# Designing a helical minibinder for ubiquitin-conjugating enzyme E2-17 kDa

A phenylalanine sits between a methionine and a lysine on the surface of the first helix of ubiquitin-conjugating enzyme E2-17 kDa, our target. Beside that helix lie several strands, their loops and the end of the target's last helix.

The target sequence: MSTPARRRLMRDFKRLQEDPPTGVSGAPTDNNIMIWNAVIFGPHDTPFEDGTFKLTIEFTEEYPNKPPTVRFVSKVFHPNVYADGGICLDILQNRWSPTYDVSAILTSIQSLLSDPNPNSPANSTAAQLYKENRREYEKRVKACVEQSFID

The starting design, a 67-residue minibinder: QEDDIDEEFRELLMKAYRRLRRIVRKLPKRAKRADSPRDKRKFRRLIEYLRELMREVKRMIDEIARQ

Backbone model:
Amino acid sequence: MSTPARRRLMRDFKRLQEDPPTGVSGAPTDNNIMIWNAVIFGPHDTPFEDGTFKLTIEFTEEYPNKPPTVRFVSKVFHPNVYADGGICLDILQNRWSPTYDVSAILTSIQSLLSDPNPNSPANSTAAQLYKENRREYEKRVKACVEQSFID
Amino acid sequence: QEDDIDEEFRELLMKAYRRLRRIVRKLPKRAKRADSPRDKRKFRRLIEYLRELMREVKRMIDEIARQ
Repeated sequence: MSTPARRRLMRDFKRLQEDPPTGVSGAPTDNNIMIWNAVIFGPHDTPFEDGTFKLTIEFTEEYPNKPPTVRFVSKVFHPNVYADGGICLDILQNRWSPTYDVSAILTSIQSLLSDPNPNSPANSTAAQLYKENRREYEKRVKACVEQSFID
Repeated sequence: QEDDIDEEFRELLMKAYRRLRRIVRKLPKRAKRADSPRDKRKFRRLIEYLRELMREVKRMIDEIARQ
């Protein structure tokens, strides 16, 4: 009863454990390889620095032909993160490729924290502040960082 | 067979568990040397997260063993 998606996820998990990218981690949860918890640590030299941001990743049997659903559980103030934790990122949508694995997904999201795309806003307030009042943007982000140390 | 796949997954989980345990054992020494309260919180948070991850991995190992 192993499926291609489940076998691929075992390979993704193996790579993540044996060759972990800096500042990301994840594992299956709920005794179900199709549902993962993950964490992304805020990149150095960004307002997200030192933040500990939790995510969920939900796969379907169409993985890796279709992307998983990835959502922040932690509160994140970012131009490309929706209020419900959803993420506006092209590789999770129309630029998905079956060659991306969980490690690549997590590192791409970490890079998005460093380099917002203000032209595809999921959070218009964050996008506006990022463009027009970077100091206030960073203040709001740093509040999220402090909250991540609690939950 | 399903038994072969379950055994492969269990072995992968065991490897992950051993690696995580090794990391968690080193982190308190690094946290002790951290200079700032913020860095100490960061290391403590990381240790707590990794311990939780180890518990989840251990639960999955045990569940496969009961089959």

All structures and binding effects here are computed, and none is measured. Each mutant is built from the running best and compared with it. That is initially the starting design, which has no reliable pose on the target. Replacements are always in the binder.

## Arg19 to Ser and Glu56 to Leu

Arg19 lies in the binder's first helix and Glu56 in its second, neither with defined contacts yet. The mutant is a poorer predicted binder. It too lacks a reliable pose, leaving no structural explanation.

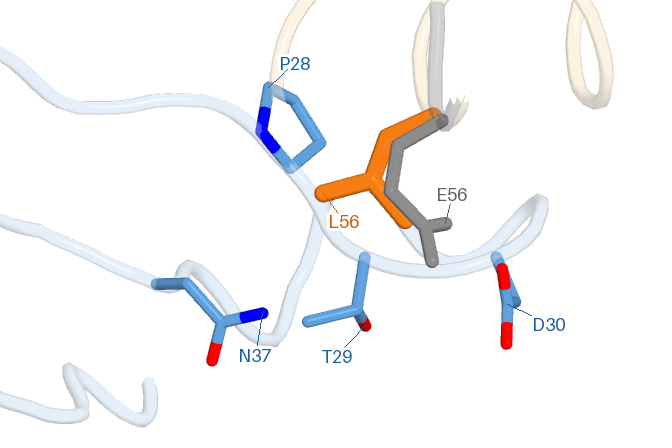
Glu56 to Leu near target Pro28, Thr29, Asp30 and Asn37, with the old side chain gray, the new one orange and target residues blue. Only one of the repeated predictions is pictured each time, with dashes for its possible hydrogen bonds; the text goes by what most predictions agree on, which may be fewer bonds.

## Tyr49 to Glu

Tyr49, in the second helix, likewise has no established partner. With Glu, the design is a far better predicted binder and becomes the running best. A definite pose emerges, with Glu49 against target Thr52. A slimmer, flexible side chain may fit these strands more easily than a ring.

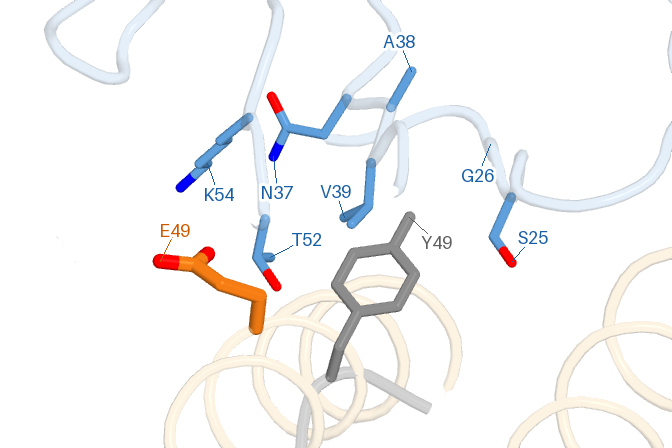
Tyr49 to Glu, with target residues including Val39, Thr52 and Lys54.

## Arg45 to Trp

Arg45, in the second helix, rests on target Thr52 and hydrogen-bonds to the backbone of Ser148 and Asp151. Trp makes a much poorer predicted binder, and the pose dissolves. A rigid ring probably cannot reproduce arginine's reach and multiple hydrogen-bond donors at the target's C-terminus.

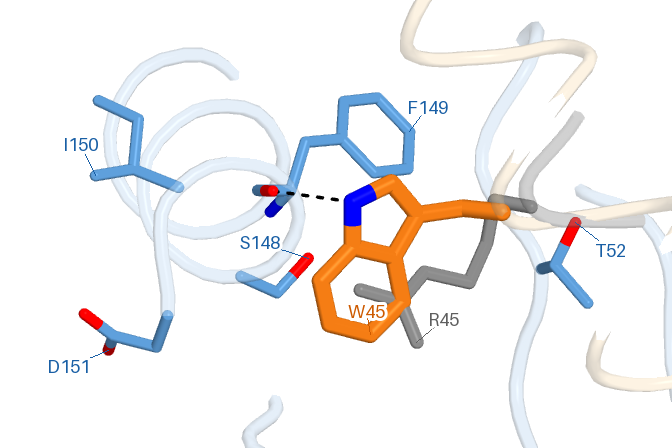
Arg45 to Trp beside target Thr52, Ser148, Phe149 and Asp151.

## Glu49 to Ser

Glu49 leans on target Thr52. Shortening it to Ser gives a poorer predicted binder. Ser only grazes target Val39 and Thr52, although binder Glu52 gains a salt bridge with target Lys54. The position seems to suit something longer than Ser but less bulky than Tyr.

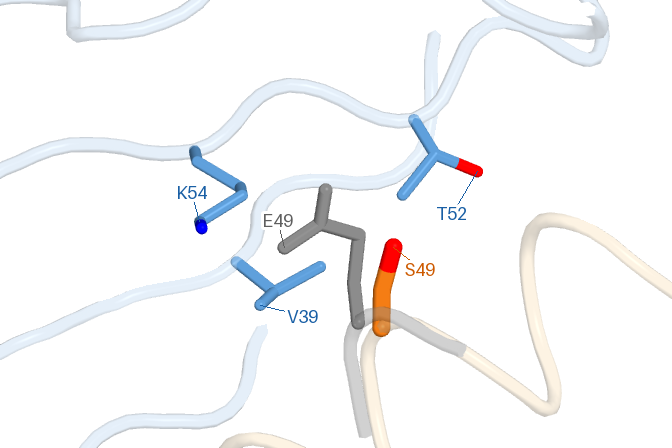
Glu49 to Ser near target Val39, Thr52 and Lys54.

## Met60 to Gln

Late in the second helix, Met60 lies against target Pro28, Thr29 and Asn31. The Gln mutant is a better predicted binder and takes over as running best.

Gln keeps the Thr29 and Asn31 contacts and hydrogen-bonds to the Pro28 backbone, so an amide probably suits this polar loop. Binder Glu56 gains a hydrogen bond to the target's Asp30 backbone and binder Glu52 pairs with target Lys54, while binder Lys15 leaves target Gln17.

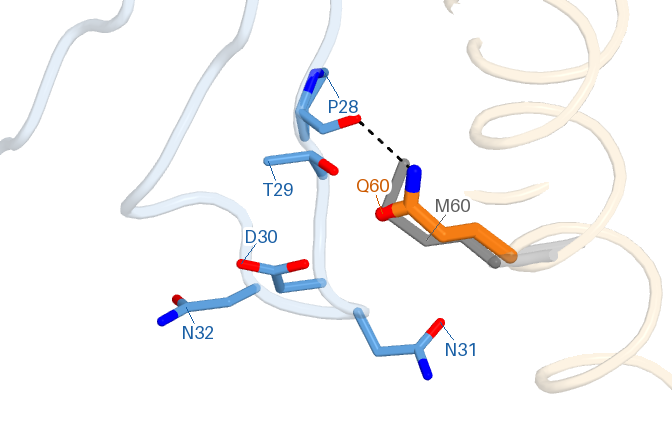
Met60 to Gln alongside target Pro28 through Asn32.

## Leu53 to Ser

Leu53, midway along the second helix, covers target Ser25 and Asn37. The result with Ser is a far poorer predicted binder, with no dependable pose. Although both partners are polar, this stretch of strand apparently needs a sizeable nonpolar group over it.

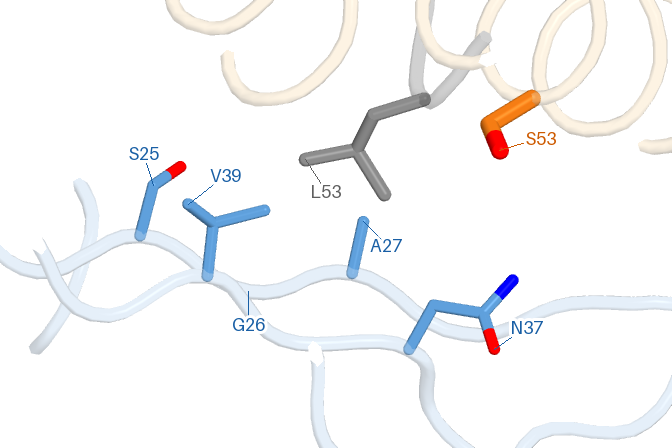
Leu53 to Ser, with target Ser25, Gly26, Ala27, Asn37 and Val39.

## Phe9 to Leu, Leu12 to Ala and Leu13 to His

All three first-helix residues touch target Phe13. Phe9 also reaches target Met10, Pro28 and Ile33, and Leu12 meets Met10 and Lys14. This mutant is a much poorer predicted binder, and its placement becomes uncertain. Shrinking the hydrophobic cluster while adding polarity is the likely cause, though no single replacement can be blamed.

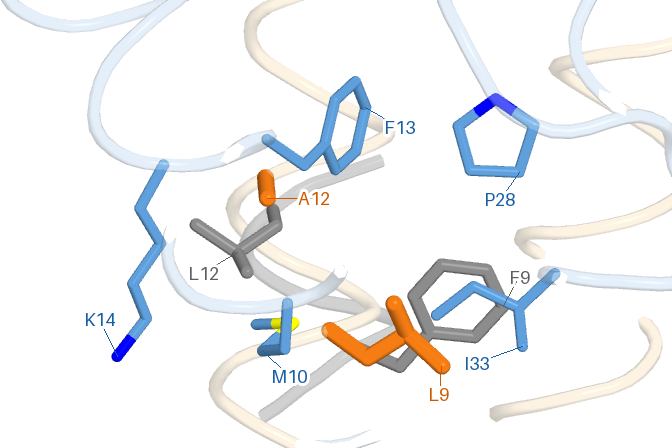
Phe9 to Leu and Leu12 to Ala, with target Met10, Phe13, Lys14, Pro28 and Ile33.

## Leu53 to Arg and Glu56 to Gln

Leu53 covers target Ser25 and Asn37. Glu56 hydrogen-bonds to target Thr29 and the Asp30 backbone, close to Asp30's own negative charge. Together the replacements yield a far poorer predicted binder without a settled pose. Burying a charge at 53 is a plausible problem, but Gln56 may contribute.

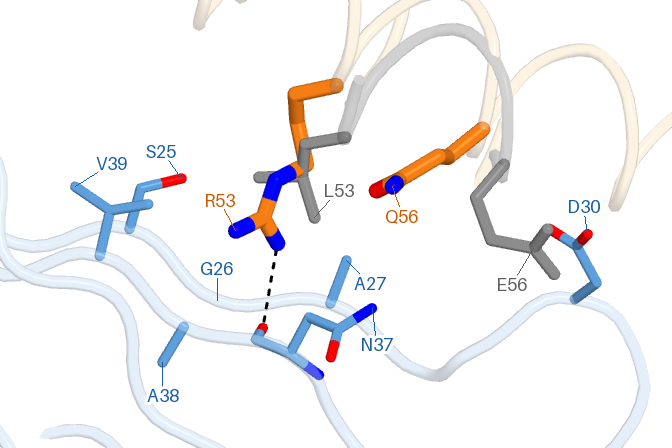
Leu53 to Arg and Glu56 to Gln near target Ser25, Ala27, Asp30 and Asn37.

## Lys42 to Arg

Lys42, in the second helix, forms a salt bridge with target Asp50 and rests on Phe149. Despite the conserved charge, this is a poorer predicted binder.

Arg keeps the bridge and hydrogen-bonds to the target's Glu49 backbone, but leaves Phe149. Binder Arg45 picks up that ring and loses its bond to target Asp151. This reshuffling may outweigh the gains, which include a bond from binder Glu2 to target Met1.

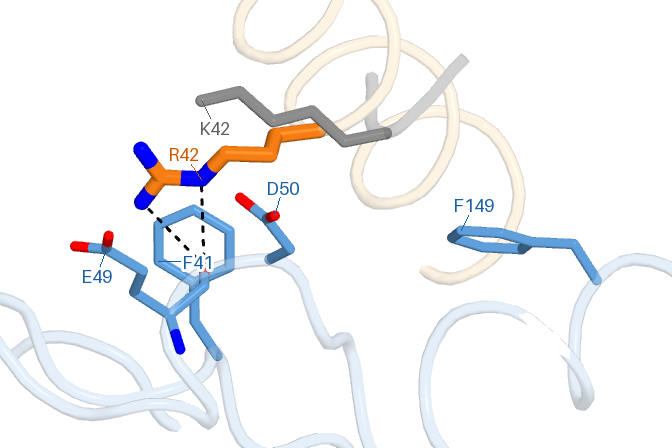
Lys42 to Arg near target Phe41, Glu49, Asp50 and Phe149.

## Arg19 to Lys

Arg19 sits against target Pro20. Lys here makes a far poorer predicted binder. It still touches Pro20, and the only contact lost is between binder Glu49 and target Val39, which hardly explains so large a drop.

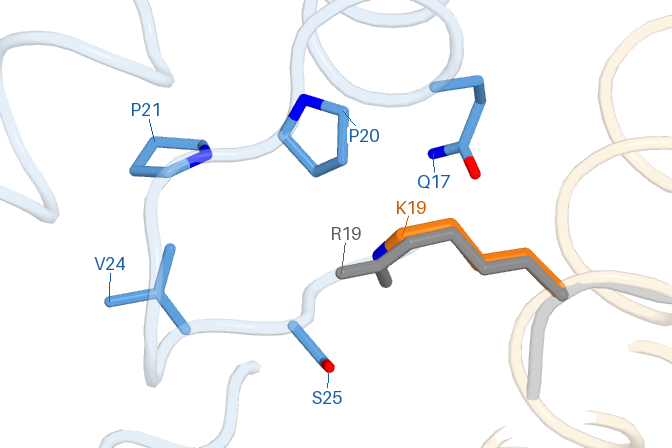
Arg19 to Lys, with target Gln17, Pro20, Pro21, Val24 and Ser25.

## Leu46 to Gln and Glu48 to Arg

In the second helix, Leu46 touches target Phe41, while Glu48 has no lasting partner. The pair gives a better predicted binder, and both are carried forward.

Gln46 stays on Phe41, now joined by binder Leu50, although binder Glu49 leaves target Val39. Arg48 hydrogen-bonds to the backbone of target Asp151. A positive charge may suit that acidic terminus, but the two effects cannot be separated.

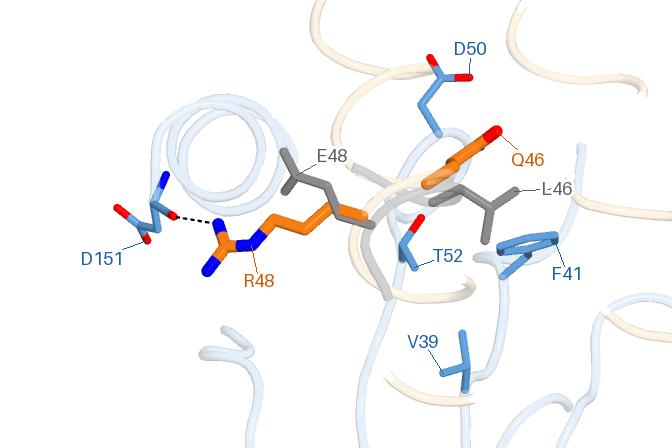
Leu46 to Gln and Glu48 to Arg near target Phe41, Asp50, Thr52 and Asp151.

## Lys26 to Met

Lys26, in the first helix, makes no sustained contact with the target. The mutant is neither a better nor a poorer predicted binder, so Lys stays. Met finds no partner either, as expected away from the interface.

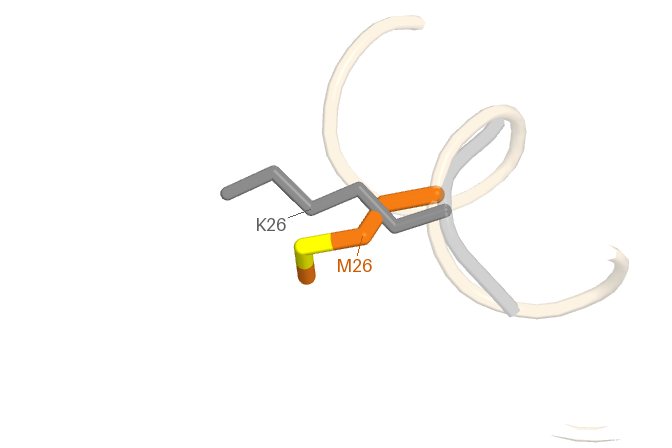
Lys26 to Met, with no target residue close enough to draw.

## Glu8 to Ile and Glu52 to Phe

Glu8, in the first helix, touches target Met10, and Glu52, in the second, pairs with target Lys54. These replacements produce a poorer predicted binder. Ile8 keeps Met10, Phe52 lies against Lys54, and binder Lys15 regains target Gln17. The lost salt bridge may be the cost, though Ile8 could share responsibility.

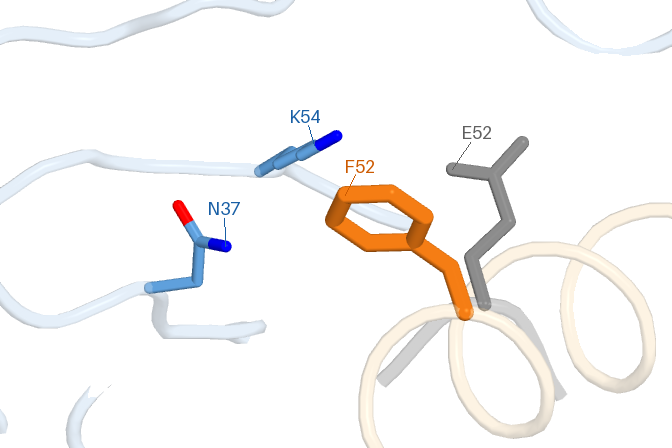
Glu52 to Phe beside target Asn37 and Lys54.

## Arg30 to Leu, Lys42 to Arg and Leu53 to Phe

Arg30, in the first helix, has no steady partner. Lys42 holds target Asp50 and Phe149, and Leu53 covers target Ser25 and Asn37. The combination is a poorer predicted binder.

Leu30 touches nothing consistently, Arg42 keeps both partners, and Phe53 extends onto target Gly26, Ala27 and Val39. Binder Glu49 pairs with target Lys54, but binder Phe9 loses target Ile33 and binder Ala16 loses target Gln17. Slippage of the first helix may offset the wider coverage.

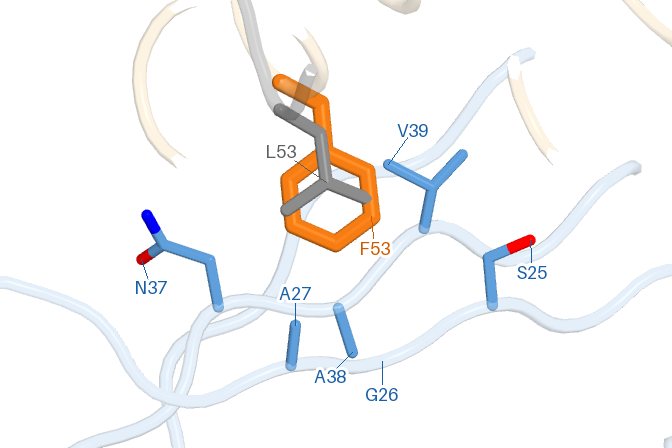
Leu53 to Phe over target Ser25 to Ala27 and Asn37 to Val39.

## Ile5 to Phe, Lys42 to Arg and Leu53 to Phe

Ile5, early in the first helix, only brushes target Ser2 and Met10. Lys42 again starts on target Asp50 and Phe149, and Leu53 on Ser25 and Asn37. This mutant is a better predicted binder and becomes the running best, with all three replacements.

Phe5 nestles against target Ser2, Arg6, Met10 and Ile33. Arg42 keeps its partners, and Phe53 spans target Ser25 to Ala27 and Asn37 to Val39, where small side chains probably leave room for a ring. Binder Arg48 loses its bond to target Asp151, and binder Glu49 leaves target Thr52.

The previous mutant shares Arg42 and Phe53, so the difference lies in adding Phe5, keeping Arg30, or both. The new packing makes Phe5 an attractive explanation.

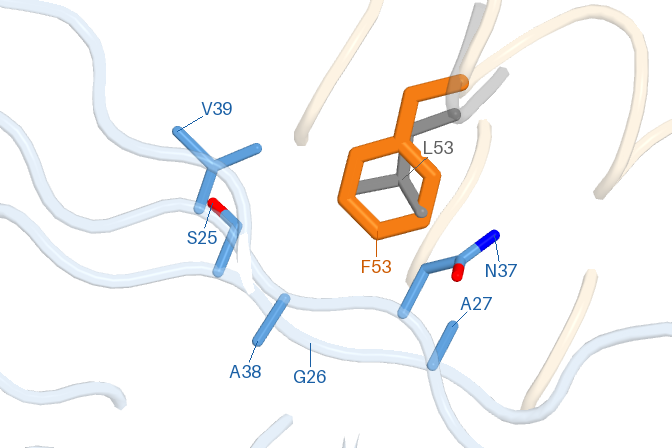
Leu53 to Phe, with target Ser25, Gly26, Ala27, Asn37, Ala38 and Val39.

## Leu12 to Ala and Leu27 to Lys

Leu12 lies across target Met10, Phe13 and Lys14, while Leu27, further along the same helix, has no stable target contact. A poorer predicted binder results.

Ala12 reaches only Phe13, and Lys27 finds no partner. Binder Glu8 gains a salt bridge with target Lys14, but binder Gln46 loses a hydrogen bond to target Thr52. Thinner packing at 12 would fit both mutants containing Ala12, though neither tests it alone.

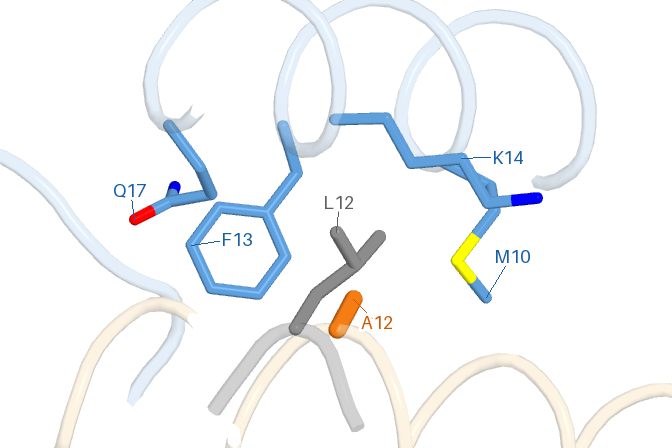
Leu12 to Ala facing target Met10, Phe13, Lys14 and Gln17.

## Phe53 to Thr

Phe53 spreads over the target strands carrying Ser25 and Asn37. With Thr, the design is a far poorer predicted binder. Thr makes no lasting contact, and binder Leu50 comes off target Phe41. New interactions, including a salt bridge from binder Arg41 to target Glu146, do not compensate. Like Ser, Thr is probably too small and polar here.

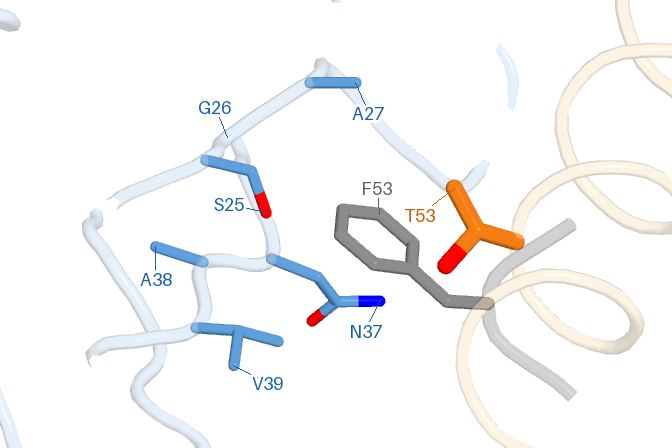
Phe53 to Thr above target Ser25 to Ala27 and Asn37 to Val39.

## Glu56 to Ser

Glu56 hydrogen-bonds to target Thr29 and the Asp30 backbone. The Ser mutant is about as good a predicted binder, and Glu stays. Ser keeps only the Thr29 bond, and binder Arg59 loses its bond to target Asn31. Relief from repulsion by Asp30 may balance those losses.

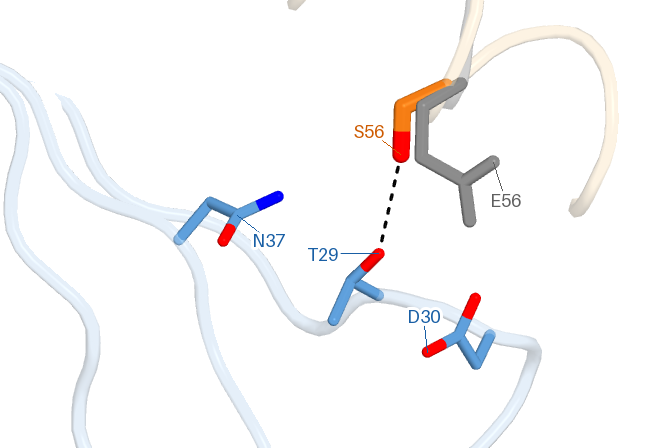
Glu56 to Ser near target Thr29, Asp30 and Asn37.

## Asp3 to Ser

Asp3, at the start of the first helix, has no regular target partner. Predicted binding is essentially unchanged, and the replacement is not kept. Ser also stays out of contact. Elsewhere, binder Arg38 gains packing against target Asp50 and binder Gln46 loses its bond to target Thr52, with no evident net effect.

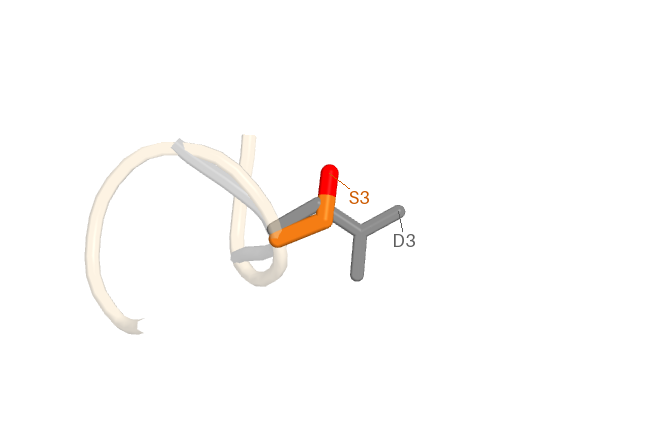
Asp3 to Ser, with no target residue near enough to show.

## The overall best

The best design carries Ile5 to Phe, Lys42 to Arg, Leu46 to Gln, Glu48 to Arg, Tyr49 to Glu, Leu53 to Phe and Met60 to Gln. It is a far better predicted binder than the start, with a confidently modelled interface.

Its sequence: QEDDFDEEFRELLMKAYRRLRRIVRKLPKRAKRADSPRDKRRFRRQIRELREFMREVKRQIDEIARQ

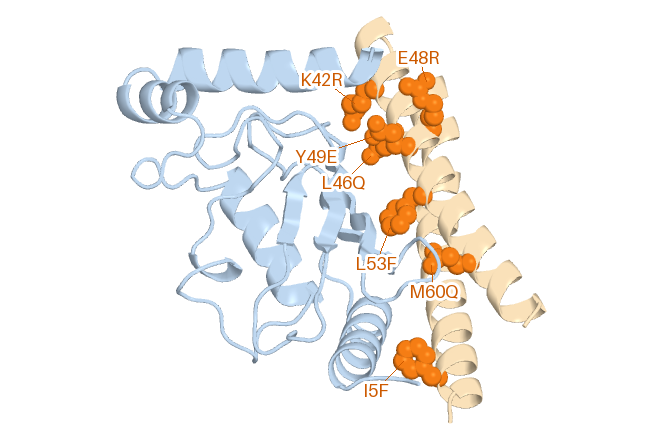
The whole final complex, with the target pale blue, the binder pale orange and side chains that differ from the start as orange spheres.

## What this target wants from a binder

The predictions favor hydrophobic cover in two places. Binder Phe5, Phe9, Leu12 and Leu13 gather around target Met10, Phe13 and Ile33, although these positions were only changed in combinations. Binder position 53 needs a large nonpolar side chain, Leu or Phe, over the strands at target Ser25 and Asn37.

Around these, the predictions favor specific polar groups: Arg45 at the target's C-terminal backbone, a positive charge at 42 facing target Asp50, and Gln60 at the loop from target Pro28 to Asn31. Glu is the best residue tried at 49, and Arg the best at 19, near target Pro20. Gln46, on target Phe41, and Arg48 help as a pair. Positions 3 and 26 appear tolerant, and 56 accepts Ser.

The predictions argue against small polar residues, and probably charged ones, at 53, against Trp at 45 or Tyr at 49, and against thinning the first helix's hydrophobic face. They also caution against treating Lys and Arg as interchangeable, since each such swap made alone, at 19 and at 42, gives a poorer predicted binder.